The target was a DUF2188 domain-containing protein from Streptosporangiaceae, whose sequence here may be one domain of the full protein.

Target: MTATATERSTTDGLRQPWPDDRYEVRCDRESPFTGSRDRYHYAKNAVESAKALERAGLARRVMVVRLEDETVIYDRVGDVNLPPESW

Starting nanobody: QVQLVESGGGLVQAGGSLRLSCAASGSTSSFNFMGWYRQAPGKQREVVATSLPGGLIIYADSVKGRFTISRDNDKNTVDLQMNNLKPEDTADYYCRALKLIGDDDFYDYWGQGTQVTVSS

This is the structural model for those sequences.
């Protein structure tokens, strides 16, 4: 069973009302959802989404990555859970 | 005490439609996750459609384009509009909600289920 996430689009030369994406939720390829990668501006939504995906059994391992410098801010399997002030 | 109550199940002909509804009683706060699962006889329970933080919606490939999840955080409800139903959609349908608490804990709520039968 597989599923596809809905992404918020970035601009294609047009102004948009949403802030630029800063974080990416990345699902493990061995999870029920293959290759899911969803982008967020707010770390809180990204981290809560990752935790919810894991707890709901939709992904075995989910990482949240800060796009600016590729820092992993959340990865429960990898024992990474940075505090909110570090997001 | 939080209780999830499903409604809207029943018997329908193939090609028909049903709308499932799930309401959370006993809670004044929103959930980080609300979604629908189903279980056909002799099979494992599977995810059908989910609503996650930040407006993320995930559908099982088998229902994509036919089912639509909608969520109302103020009412703590989640609905599943099921169109173009097939006999393969016959199952017990369960509502699920998660509320994350702190870093490592969560409440995980399940409804009692509503039966959907799609006849050919």
């Amino acid at each position: 069973m597989t599923a596809t996430a809905t992404e918020r689009s970035t601009t294609d030369g047009l102004r948009q009302p949403w802030p630029d994406d800063r974080y990416e939720v990345r699902c493990d390829r061995e999870s029920p959802f293959t290759g899911s990668r969803d982008r967020y501006h707010y770390a809180k939504n990204a981290v809560e989404s990752a935790k919810a995906l894991e707890r709901a059994g939709l992904a075995r391992r989910v990482m949240v990555v800060r796009l600016e410098d590729e820092t992993v801010i959340y990865d429960r399997v990898g024992d990474v859970n940075l505090p909110p002030e570090s997001w | 005490q939080v209780q999830l109550v499903e409604s809207g199940g029943g018997l329908v002909q193939a090609g028909g439609s049903l709308r499932l509804s799930c309401a959370a009683s006993g809670s004044t706060s929103s959930f980080n996750f609300m979604g629908w699962y189903r279980q056909a006889p002799g099979k494992q329970r599977e995810v059908v459609a989910t609503s996650l933080p930040g407006g993320l919606i995930i559908y099982a490939d088998s229902v994509k384009g036919r089912f639509t999840i909608s969520r109302d955080n103020d009412k703590n409800t989640v609905d599943l509009q099921m169109n173009n139903l097939k006999p393969e959609d016959t199952a017990d349908y369960y509502c699920r909600a998660l509320k994350l608490i702190g870093d490592d804990d969560f409440y995980d709520y399940w409804g009692q289920g509503t039966q959907v039968t799609v006849s050919s």

Structures and outcomes alike were computed by structure prediction, and no binding was measured. Residues are numbered sequentially along each chain.

## Pro53, Leu56 and Leu100

The first mutant combined Pro53 to Ile and Leu56 to Met in CDR2 with Leu100 to Met in CDR3. In the starting design, Pro53 lay against the target's Glu48 and Ser49, and its backbone hydrogen-bonded to Tyr40. Leu56 touched the target's Ala5 and Asp38, and Leu100 lay on Glu48 and Lys51.

Predicted affinity was higher than for the start, and this mutant became the running best. The pose shifted. Met56 now reached the target's Val25, Asp38, Tyr40 and Leu53, while the Ile53 backbone bonded to both Tyr40 and Ser49. Met100 kept its predecessor's contacts. The long, flexible Met56 side chain probably suited this mixed surface, though the three swaps were not separated.

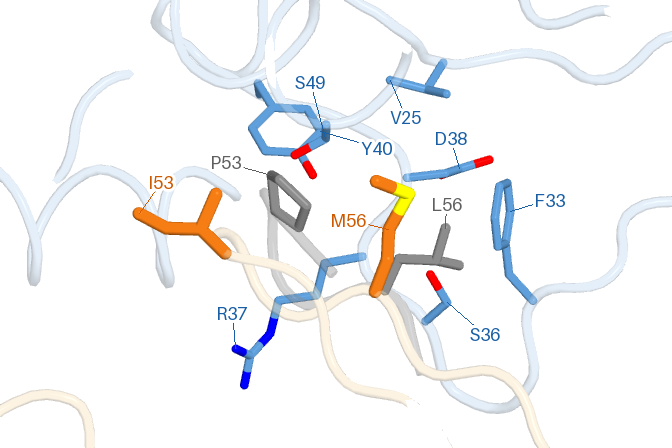
Close-up of Leu56 to Met and Pro53 to Ile, with the old binder laid onto the new pose: old side chains gray, new ones orange, and target residues, including Asp38, Tyr40 and Ser49, blue. These views use one predicted model apiece and draw its polar contacts as dashes; the text follows the consensus of the predictions, so the two can differ.

## Ile53, Ile58 and Phe106

Next came Ile53 to Tyr and Ile58 to Gln in CDR2, with Phe106 to Ser in CDR3. Ile58 had rested on the target's Phe33, and Phe106 had covered Lys51, Ala52 and Arg55. Ile53 contributed the two backbone bonds just described.

The combination was predicted to diminish binding, so the running best stood. Tyr53 kept only the backbone bond to Tyr40. Gln58 hydrogen-bonded to the target's Arg29 and touched Thr4, and Ser106 hydrogen-bonded to Arg55. The binder's Asp108 lost its salt bridge with Arg55. Small, polar Ser106 probably could not replace the broad nonpolar cover of Phe.

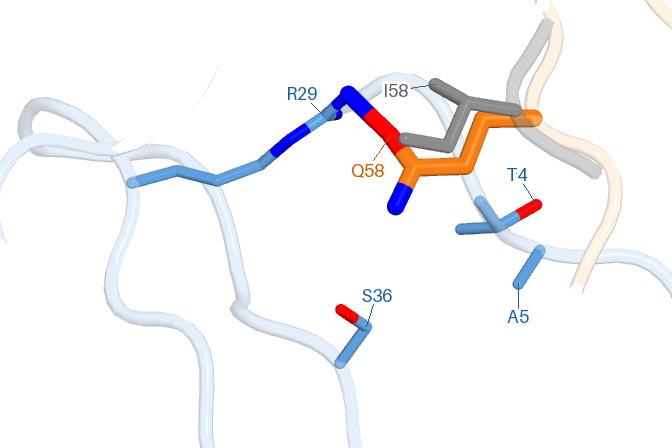
Close-up of Ile58 to Gln near the target's Thr4, Ala5, Arg29 and Ser36, with the old binder laid onto the new pose.

## Met56, Phe106 and Asp108

This mutant carried Met56 to Asp in CDR2, and Phe106 to Tyr and Asp108 to Asn in CDR3. Met56 lay among the target's Val25, Asp38, Tyr40 and Leu53. Phe106 covered Lys51, Ala52 and Arg55, and Asp108 formed a salt bridge with Arg55.

Predicted affinity was far lower, and the running best was kept. The model gave no dependable placement for the mutant, so its new contacts cannot be read. One plausible contributor is charge: Asp56 would bring a negative group towards the target's own Asp38, while Asn108 could no longer pair ionically with Arg55.

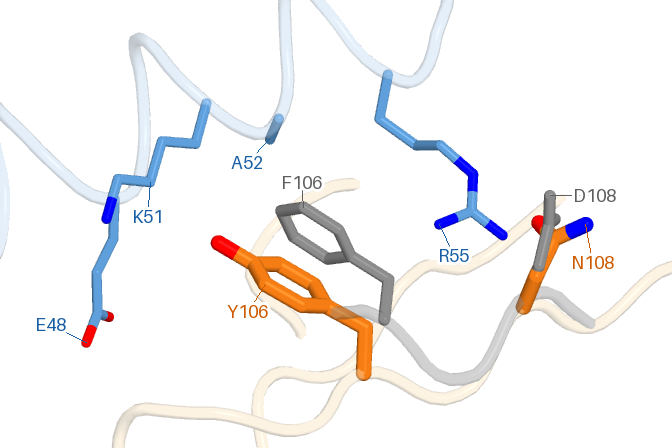
Close-up of Phe106 to Tyr and Asp108 to Asn beside the target's Glu48, Lys51, Ala52 and Arg55, with the variant laid onto the earlier design's pose.

## Gly54, Ile58 and Asp108

Gly54 to Ala and Ile58 to Gln, both in CDR2, were joined by Asp108 to Glu in CDR3. Gly54 only grazed the target's Tyr40, Ile58 lay on Phe33, and Asp108 was paired with Arg55.

Together the swaps were predicted to be harmful, and the running best did not change. Ala54 made fuller contact with Tyr40, Gln58 hydrogen-bonded to Arg29, and Glu108 preserved the salt bridge. Yet the pose shifted, and the Ile53 backbone lost its bonds to both Tyr40 and Ser49. The local gains perhaps did not repay that loss of polar contact.

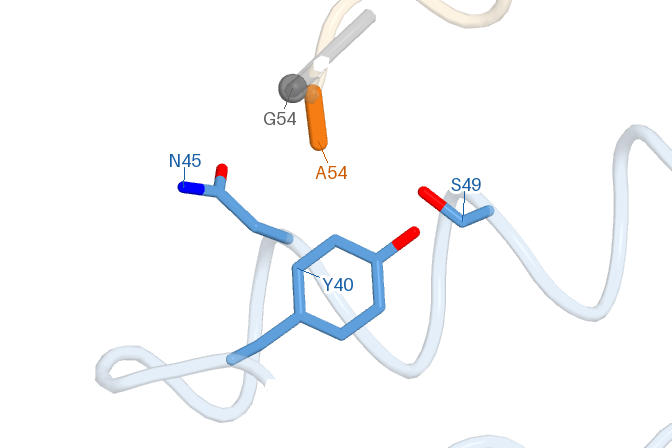
Close-up of Gly54 to Ala near the target's Tyr40, Asn45 and Ser49, with the old binder laid onto the new pose.

## Ser29, Leu52 and Met100

The swaps here were Ser29 to Phe in CDR1, Leu52 to Phe in CDR2 and Met100 to Leu in CDR3. Ser29 had no lasting contact with the target. Leu52 touched the target's Ser49 and Leu53, and Met100 lay on Glu48 and Lys51.

The mutant was predicted to diminish binding greatly and was not carried forward. Phe52 nevertheless spread over the target's Ala52, Leu53 and Leu58, Leu100 retained the Met contacts, and Phe29 still touched nothing steadily. Elsewhere, Ile53 lost its backbone bond to Tyr40. These changes do not account for so large a drop.

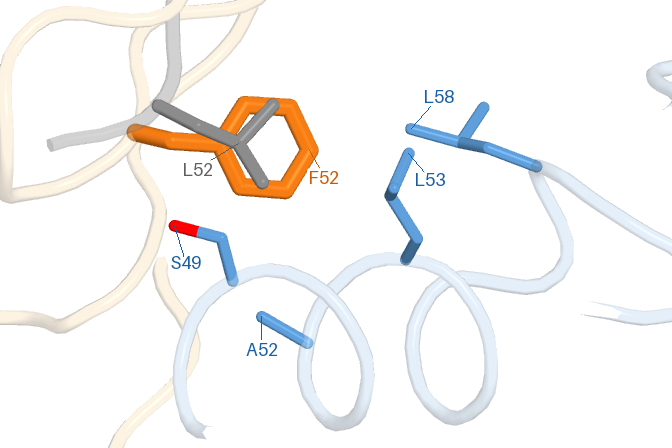
Close-up of Leu52 to Phe with the target's Ser49, Ala52, Leu53 and Leu58.

## Ser30, Asn32 and Tyr107

Two CDR1 swaps, Ser30 to Ile and Asn32 to Ser, were tried with Tyr107 to Asp in CDR3. Only Asn32 touched the target, through a hydrogen bond to Glu48; Ser30 and Tyr107 had no steady contact.

This trio was predicted to boost binding, and the mutant replaced the running best. Ser32 kept the bond to Glu48 and also lay against it. Ile30 and Asp107 still made no steady contact themselves, but the binder's Asp103 gained a salt bridge with Lys51, and Ile53 settled against Glu48 and Ser49. The new pairing of opposite charges may have helped; which swap produced it is unresolved.

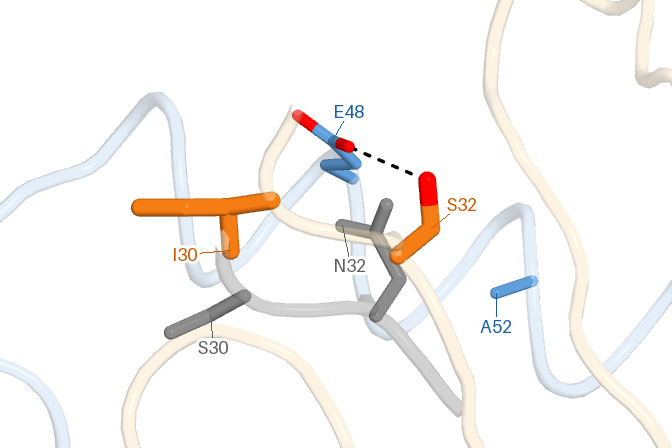
Close-up of Asn32 to Ser and Ser30 to Ile near the target's Glu48 and Ala52.

## Leu52, Ile58 and Met100

Leu52 to Phe was tried again, now on the new running best, alongside Ile58 to Met in CDR2 and Met100 to Leu in CDR3. Leu52 touched the target's Ser49 and Leu53, Ile58 lay on Arg29, and Met100 on Glu48.

As a set, the swaps were predicted to be harmless, with affinity about the same, and the running best was retained. Phe52 added contact with the target's Ala52, and Met58 reached Phe33, Ser36 and Leu53. Leu100 still lay on Glu48. All three replacements are nonpolar, which probably let them keep the character of this surface.

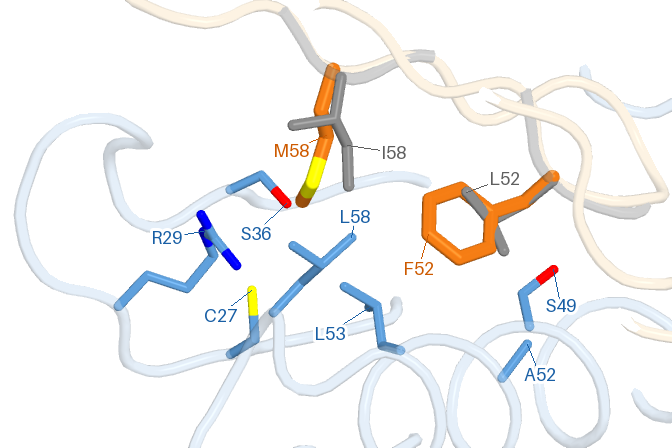
Close-up of Leu52 to Phe and Ile58 to Met, with target residues including Arg29, Ser36, Ala52 and Leu53.

## Ser32, Ile57 and Phe106

This mutant paired Ser32 to Lys in CDR1 with Ile57 to Thr in CDR2 and Phe106 to Tyr in CDR3. Ser32 was hydrogen-bonded to the target's Glu48, Ile57 had no steady contact, and Phe106 covered Lys51, Ala52 and Arg55.

Predicted affinity fell far below that of the running best, which remained in place. No trustworthy pose emerged, so the fate of these contacts is unknown. On charge alone, Lys32 might have been expected to suit Glu48, and the contacts offer no explanation for the result.

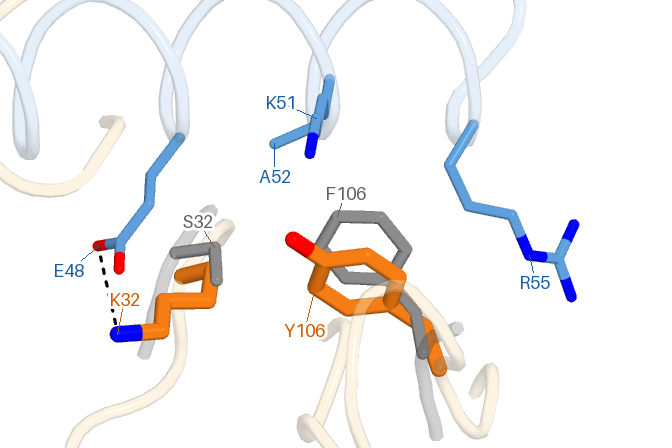
Close-up of Phe106 to Tyr and Ser32 to Lys near the target's Glu48, Lys51, Ala52 and Arg55.

## Tyr59, Asp104 and Phe106

Tyr59 to Arg in CDR2 accompanied Asp104 to Asn and Phe106 to Arg in CDR3. Tyr59 only brushed the target's Phe33. Asp104 formed salt bridges with Lys51 and Arg76, and Phe106 covered Lys51, Ala52 and Arg55.

The result was a predicted loss of affinity, plain but not among the largest, and the running best stood. Arg59 still only brushed Phe33, Asn104 lost steady contact with the target, and Arg106 lay against Arg55, a residue of like charge. The likely reason is electrostatic: negative charge was removed, and positive charge added, opposite a basic patch.

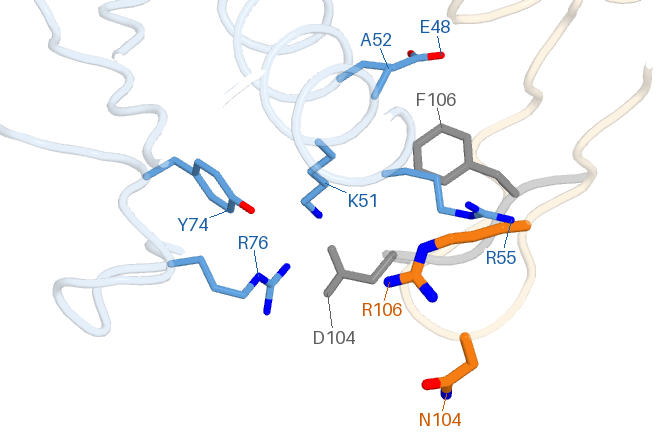
Close-up of Phe106 to Arg and Asp104 to Asn, with target residues including Lys51, Arg55 and Arg76.

## Ile53, Ile58 and Asp108

Here Ile53 to Leu and Ile58 to Asn in CDR2 were combined with Asp108 to His in CDR3. Ile53 lay on the target's Glu48 and Ser49 with a backbone bond to Tyr40, Ile58 lay on Arg29, and Asp108 was paired with Arg55.

The swaps were predicted to be very harmful together, and the running best was unchanged. Leu53 in fact held backbone bonds to Tyr40 and Ser49 and touched Asn45 and Glu48, while Asn58 stayed on Arg29. His108 touched Arg55 without a salt bridge. Losing that ionic pair may have contributed.

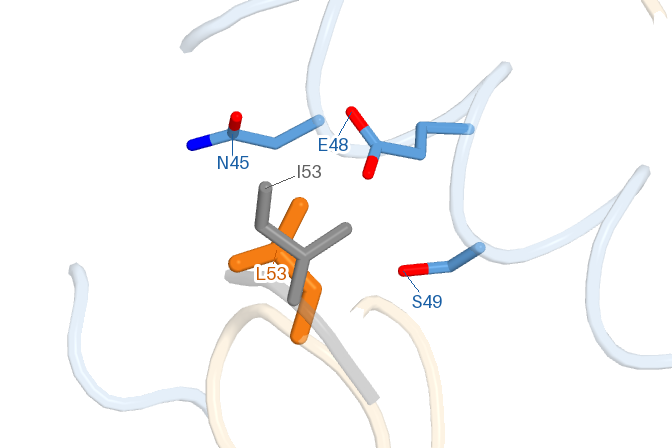
Close-up of Ile53 to Leu beside the target's Asn45, Glu48 and Ser49.

## Leu52, Gly54 and Tyr59

Three CDR2 positions changed: Leu52 to Ala, Gly54 to Pro and Tyr59 to Trp. Leu52 touched the target's Ser49 and Leu53, Gly54 grazed Tyr40 and Asn45, and Tyr59 brushed Phe33.

Predicted affinity was far lower, leaving the running best as it was. Trp59 gained contact with the target's Arg29, Phe33 and Leu58, and Pro54 with Tyr40. Ala52, however, kept only a backbone bond to Ser49, and Ile53 no longer lay on Glu48 or Ser49. Ala is probably too small to fill the space Leu52 occupied.

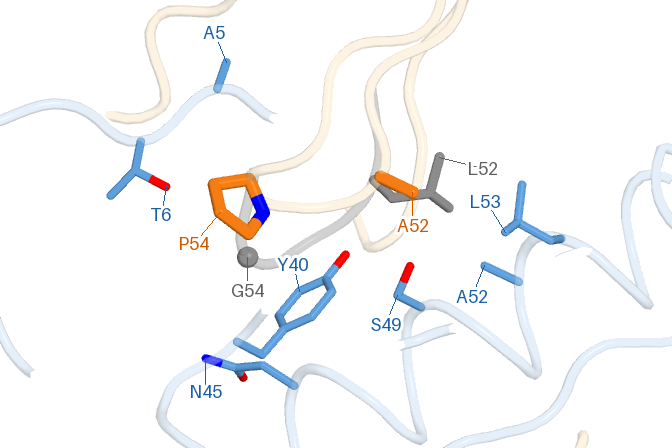
Close-up of Leu52 to Ala and Gly54 to Pro, with target residues including Tyr40, Asn45, Ser49 and Leu53.

## Leu52, Arg96 and Asp104

The next mutant had Leu52 to Trp in CDR2, and Arg96 to Leu and Asp104 to Glu in CDR3. Leu52 touched the target's Ser49 and Leu53. Arg96 lay on Ala56, close to the like-charged Arg55, and Asp104 bridged to Lys51 and Arg76.

Binding was predicted to diminish greatly, and the running best was kept. The model could not place this mutant reliably. Removing Arg96 would relieve a clash of like charges, and Glu104 keeps the negative charge, so simple electrostatics does not explain the result.

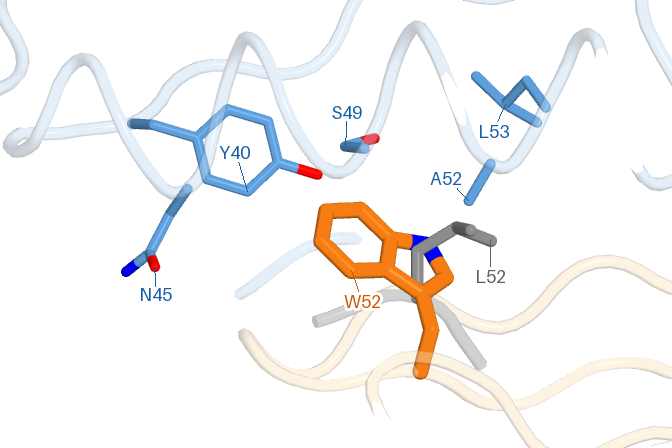
Close-up of Leu52 to Trp with the target's Tyr40, Asn45, Ser49, Ala52 and Leu53.

## Leu52, Ile58 and Arg96

Leu52 to Gly and Ile58 to Val in CDR2 were tested with Arg96 to Pro in CDR3. Leu52 rested on the target's Ser49 and Leu53, Ile58 on Arg29, and Arg96 on Ala56.

This mutant, too, was predicted to bind far more weakly and was set aside. Its pose was too uncertain to interpret. Gly52 has no side chain with which to replace Leu's nonpolar contact, a likely cost, although the other swaps could share the blame.

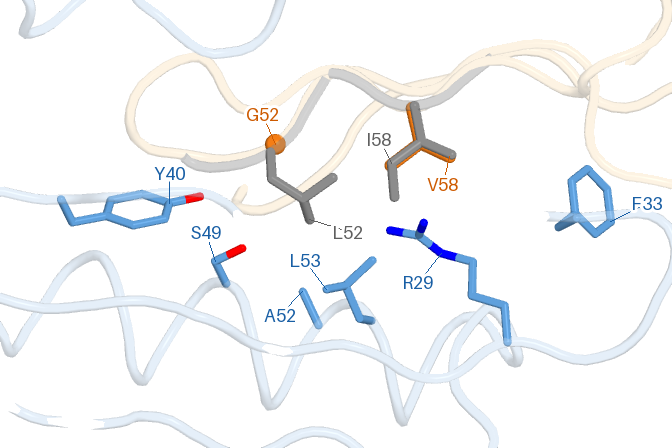
Close-up of Ile58 to Val and Leu52 to Gly, with target residues including Arg29, Phe33, Ser49 and Leu53.

## Ser32, Leu52 and Met56

Ser32 to Asn in CDR1 restored the starting residue there, while Leu52 and Met56 in CDR2 both became Phe. Ser32 was bonded to the target's Glu48, Leu52 touched Ser49 and Leu53, and Met56 lay among Val25, Asp38, Tyr40 and Leu53.

Predicted affinity dropped by a large margin, and the running best held. Asn32 retained the hydrogen bond, and Phe52 covered the target's Ala52, Leu53 and Leu58. Phe56 touched Ser36, Asp38 and Leu53 but lost Val25 and Tyr40. The rigid ring may fit there less well than flexible Met.

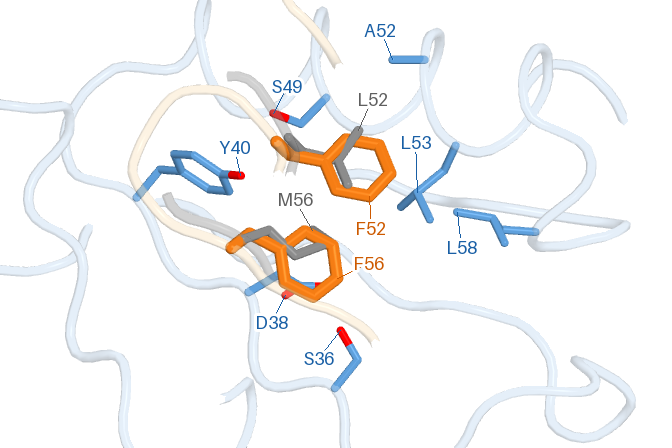
Close-up of Met56 to Phe and Leu52 to Phe, with target residues including Asp38, Tyr40, Ala52 and Leu53.

## Ile57, Leu98 and Phe106

Ile57 to Pro in CDR2 was combined with Leu98 to Gly and Phe106 to Asp in CDR3. Ile57 made no steady contact, Leu98 lay on the target's Ala52 and Arg55, and Phe106 covered both of these and Lys51.

The set was predicted to be severely harmful, and the running best did not move. No confident placement was available. Gly98 and Asp106 would together remove much of the nonpolar surface over Ala52, which is a reasonable explanation but not a demonstrated one.

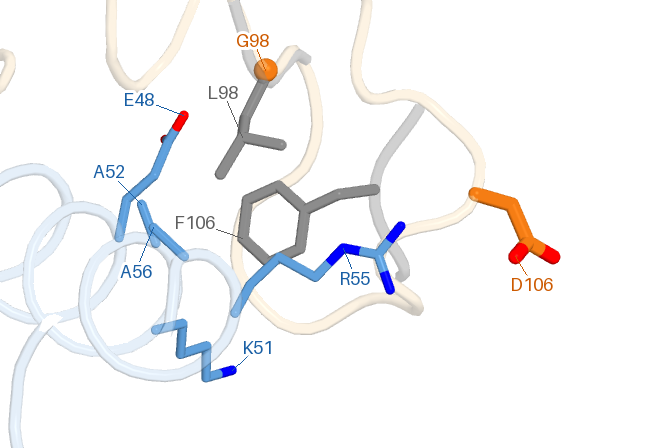
Close-up of Phe106 to Asp and Leu98 to Gly near target residues including Lys51, Ala52 and Arg55, with the variant laid onto the earlier design's pose.

## Ile53, Met56 and Met100

Ile53 to Ser and Met56 to Glu in CDR2 were paired with Met100 to Gly in CDR3. Ile53 lay on the target's Glu48 and Ser49 with its backbone bonded to Tyr40, Met56 touched Val25, Asp38, Tyr40 and Leu53, and Met100 lay on Glu48.

Predicted affinity was far lower, so the running best was retained. Glu56 found a salt bridge with Arg29 and a hydrogen bond to Ser36, but sat close to like-charged Asp38. Ser53 lost steady contact, and Gly100 only grazed Glu48. The loss of nonpolar side chains probably outweighed the new polar contacts.

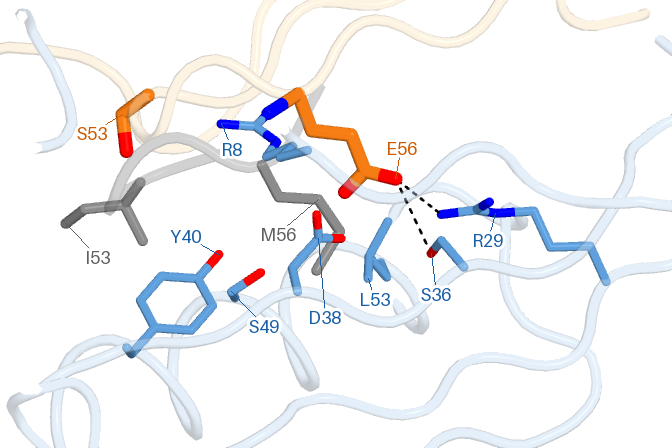
Close-up of Met56 to Glu and Ile53 to Ser, with target residues including Arg29, Ser36, Asp38 and Tyr40.

## Ile53, Leu98 and Asp108

Ile53 to Leu returned in CDR2, this time with Leu98 to Trp and Asp108 to Leu in CDR3. Ile53 lay on the target's Glu48 and Ser49, Leu98 on Ala52 and Arg55, and Asp108 was paired with Arg55.

The mutant was predicted to diminish binding strongly, and the running best remained. Its pose could not be trusted. Leu108 cannot form a salt bridge with Arg55, which may be part of the cause.

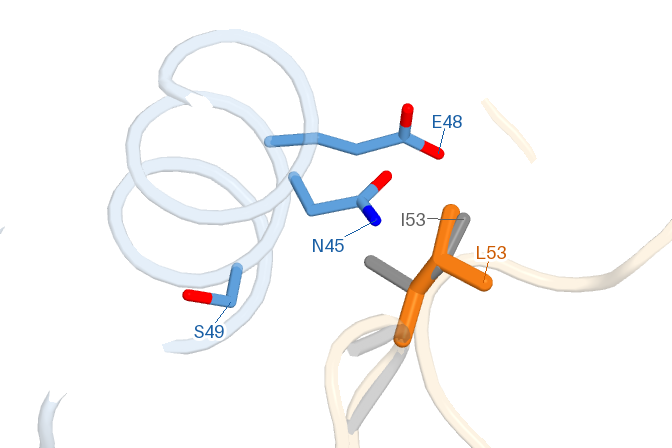
Close-up of Ile53 to Leu near the target's Asn45, Glu48 and Ser49, with the variant laid onto the earlier design's pose.

## Ser32, Thr50 and Asp108

The last mutant changed Ser32 to Arg in CDR1, Thr50 to Tyr in CDR2 and Asp108 to Gln in CDR3. Ser32 was bonded to the target's Glu48, Thr50 grazed Leu58, and Asp108 was paired with Arg55.

Predicted affinity was again far lower, and the running best was unchanged. Arg32 formed a salt bridge with Glu48 but lay near like-charged Lys44. Tyr50 gained a hydrogen bond to Arg29 and contact with the target's Leu53 and Leu58. Gln108 scarcely met Arg55, and the lost ionic pair may have mattered more than these gains.

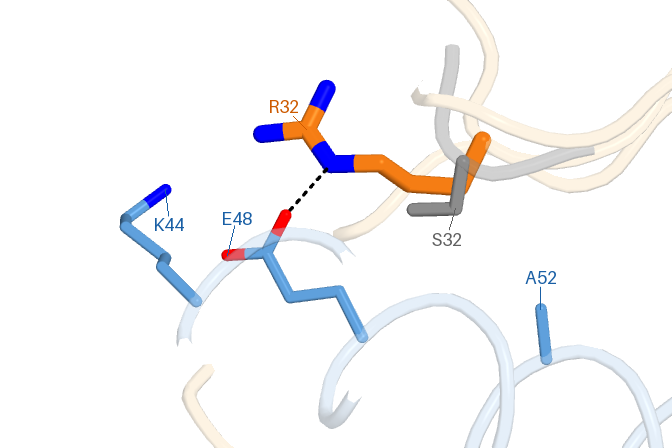
Close-up of Ser32 to Arg with the target's Lys44, Glu48 and Ala52.

## The best design

The overall best was the mutant with Ser30 to Ile, Asn32 to Ser and Tyr107 to Asp, built on Pro53 to Ile, Leu56 to Met and Leu100 to Met. Its predicted affinity was far higher than the start's, and its interface was modelled with moderate confidence.

Final nanobody: QVQLVESGGGLVQAGGSLRLSCAASGSTSIFSFMGWYRQAPGKQREVVATSLIGGMIIYADSVKGRFTISRDNDKNTVDLQMNNLKPEDTADYYCRALKMIGDDDFDDYWGQGTQVTVSS

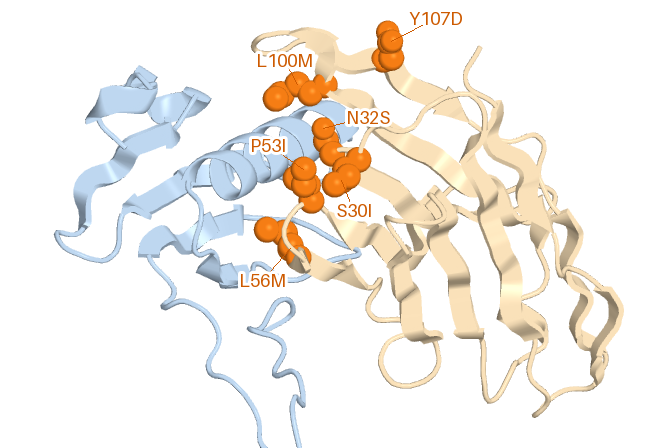
The whole final complex, with the target pale blue, the binder pale orange, and the side chains that differ from the start shown as orange spheres.

## What this target wants from a binder

The predictions favor a nonpolar centre flanked by negative charge. Because swaps always came in threes, each lesson about a single position is tentative.

In CDR2, position 52 favors a mid-sized or large nonpolar side chain against the target's Ser49 and Leu53. Leu served well, and Phe was harmless in one combination, though not in two others; mutants with Ala, Gly or Trp fared far worse. Ile53 and Met56 are best kept, since every mutant that changed either after they were introduced was predicted to be worse. At position 58, Ile or Met suits the surface near Arg29 better than the polar residues tried, and even Val appeared in a poor combination.

In CDR3, Leu98 and Phe106 supply nonpolar cover over the target's Ala52 and Arg55, and no replacement was predicted to help. Met100 tolerated Leu in one combination. Asp103, Asp104 and Asp108 face the basic residues Lys51, Arg55 and Arg76, so acidic side chains belong there. Keeping the charge is not a guarantee, however, as both mutants with Glu at 104 or 108 were predicted to be worse. Arg96 is best left alone despite its closeness to Arg55.

In CDR1, a small polar Ser32 is enough to engage Glu48; the mutants with Lys or Arg there did not improve on it. Above all, the predictions advise against stripping nonpolar side chains from the centre, placing acid beside Asp38, or adding positive charge opposite Arg55. A new hydrogen bond or salt bridge alone did not make up for disturbing the rest of the interface.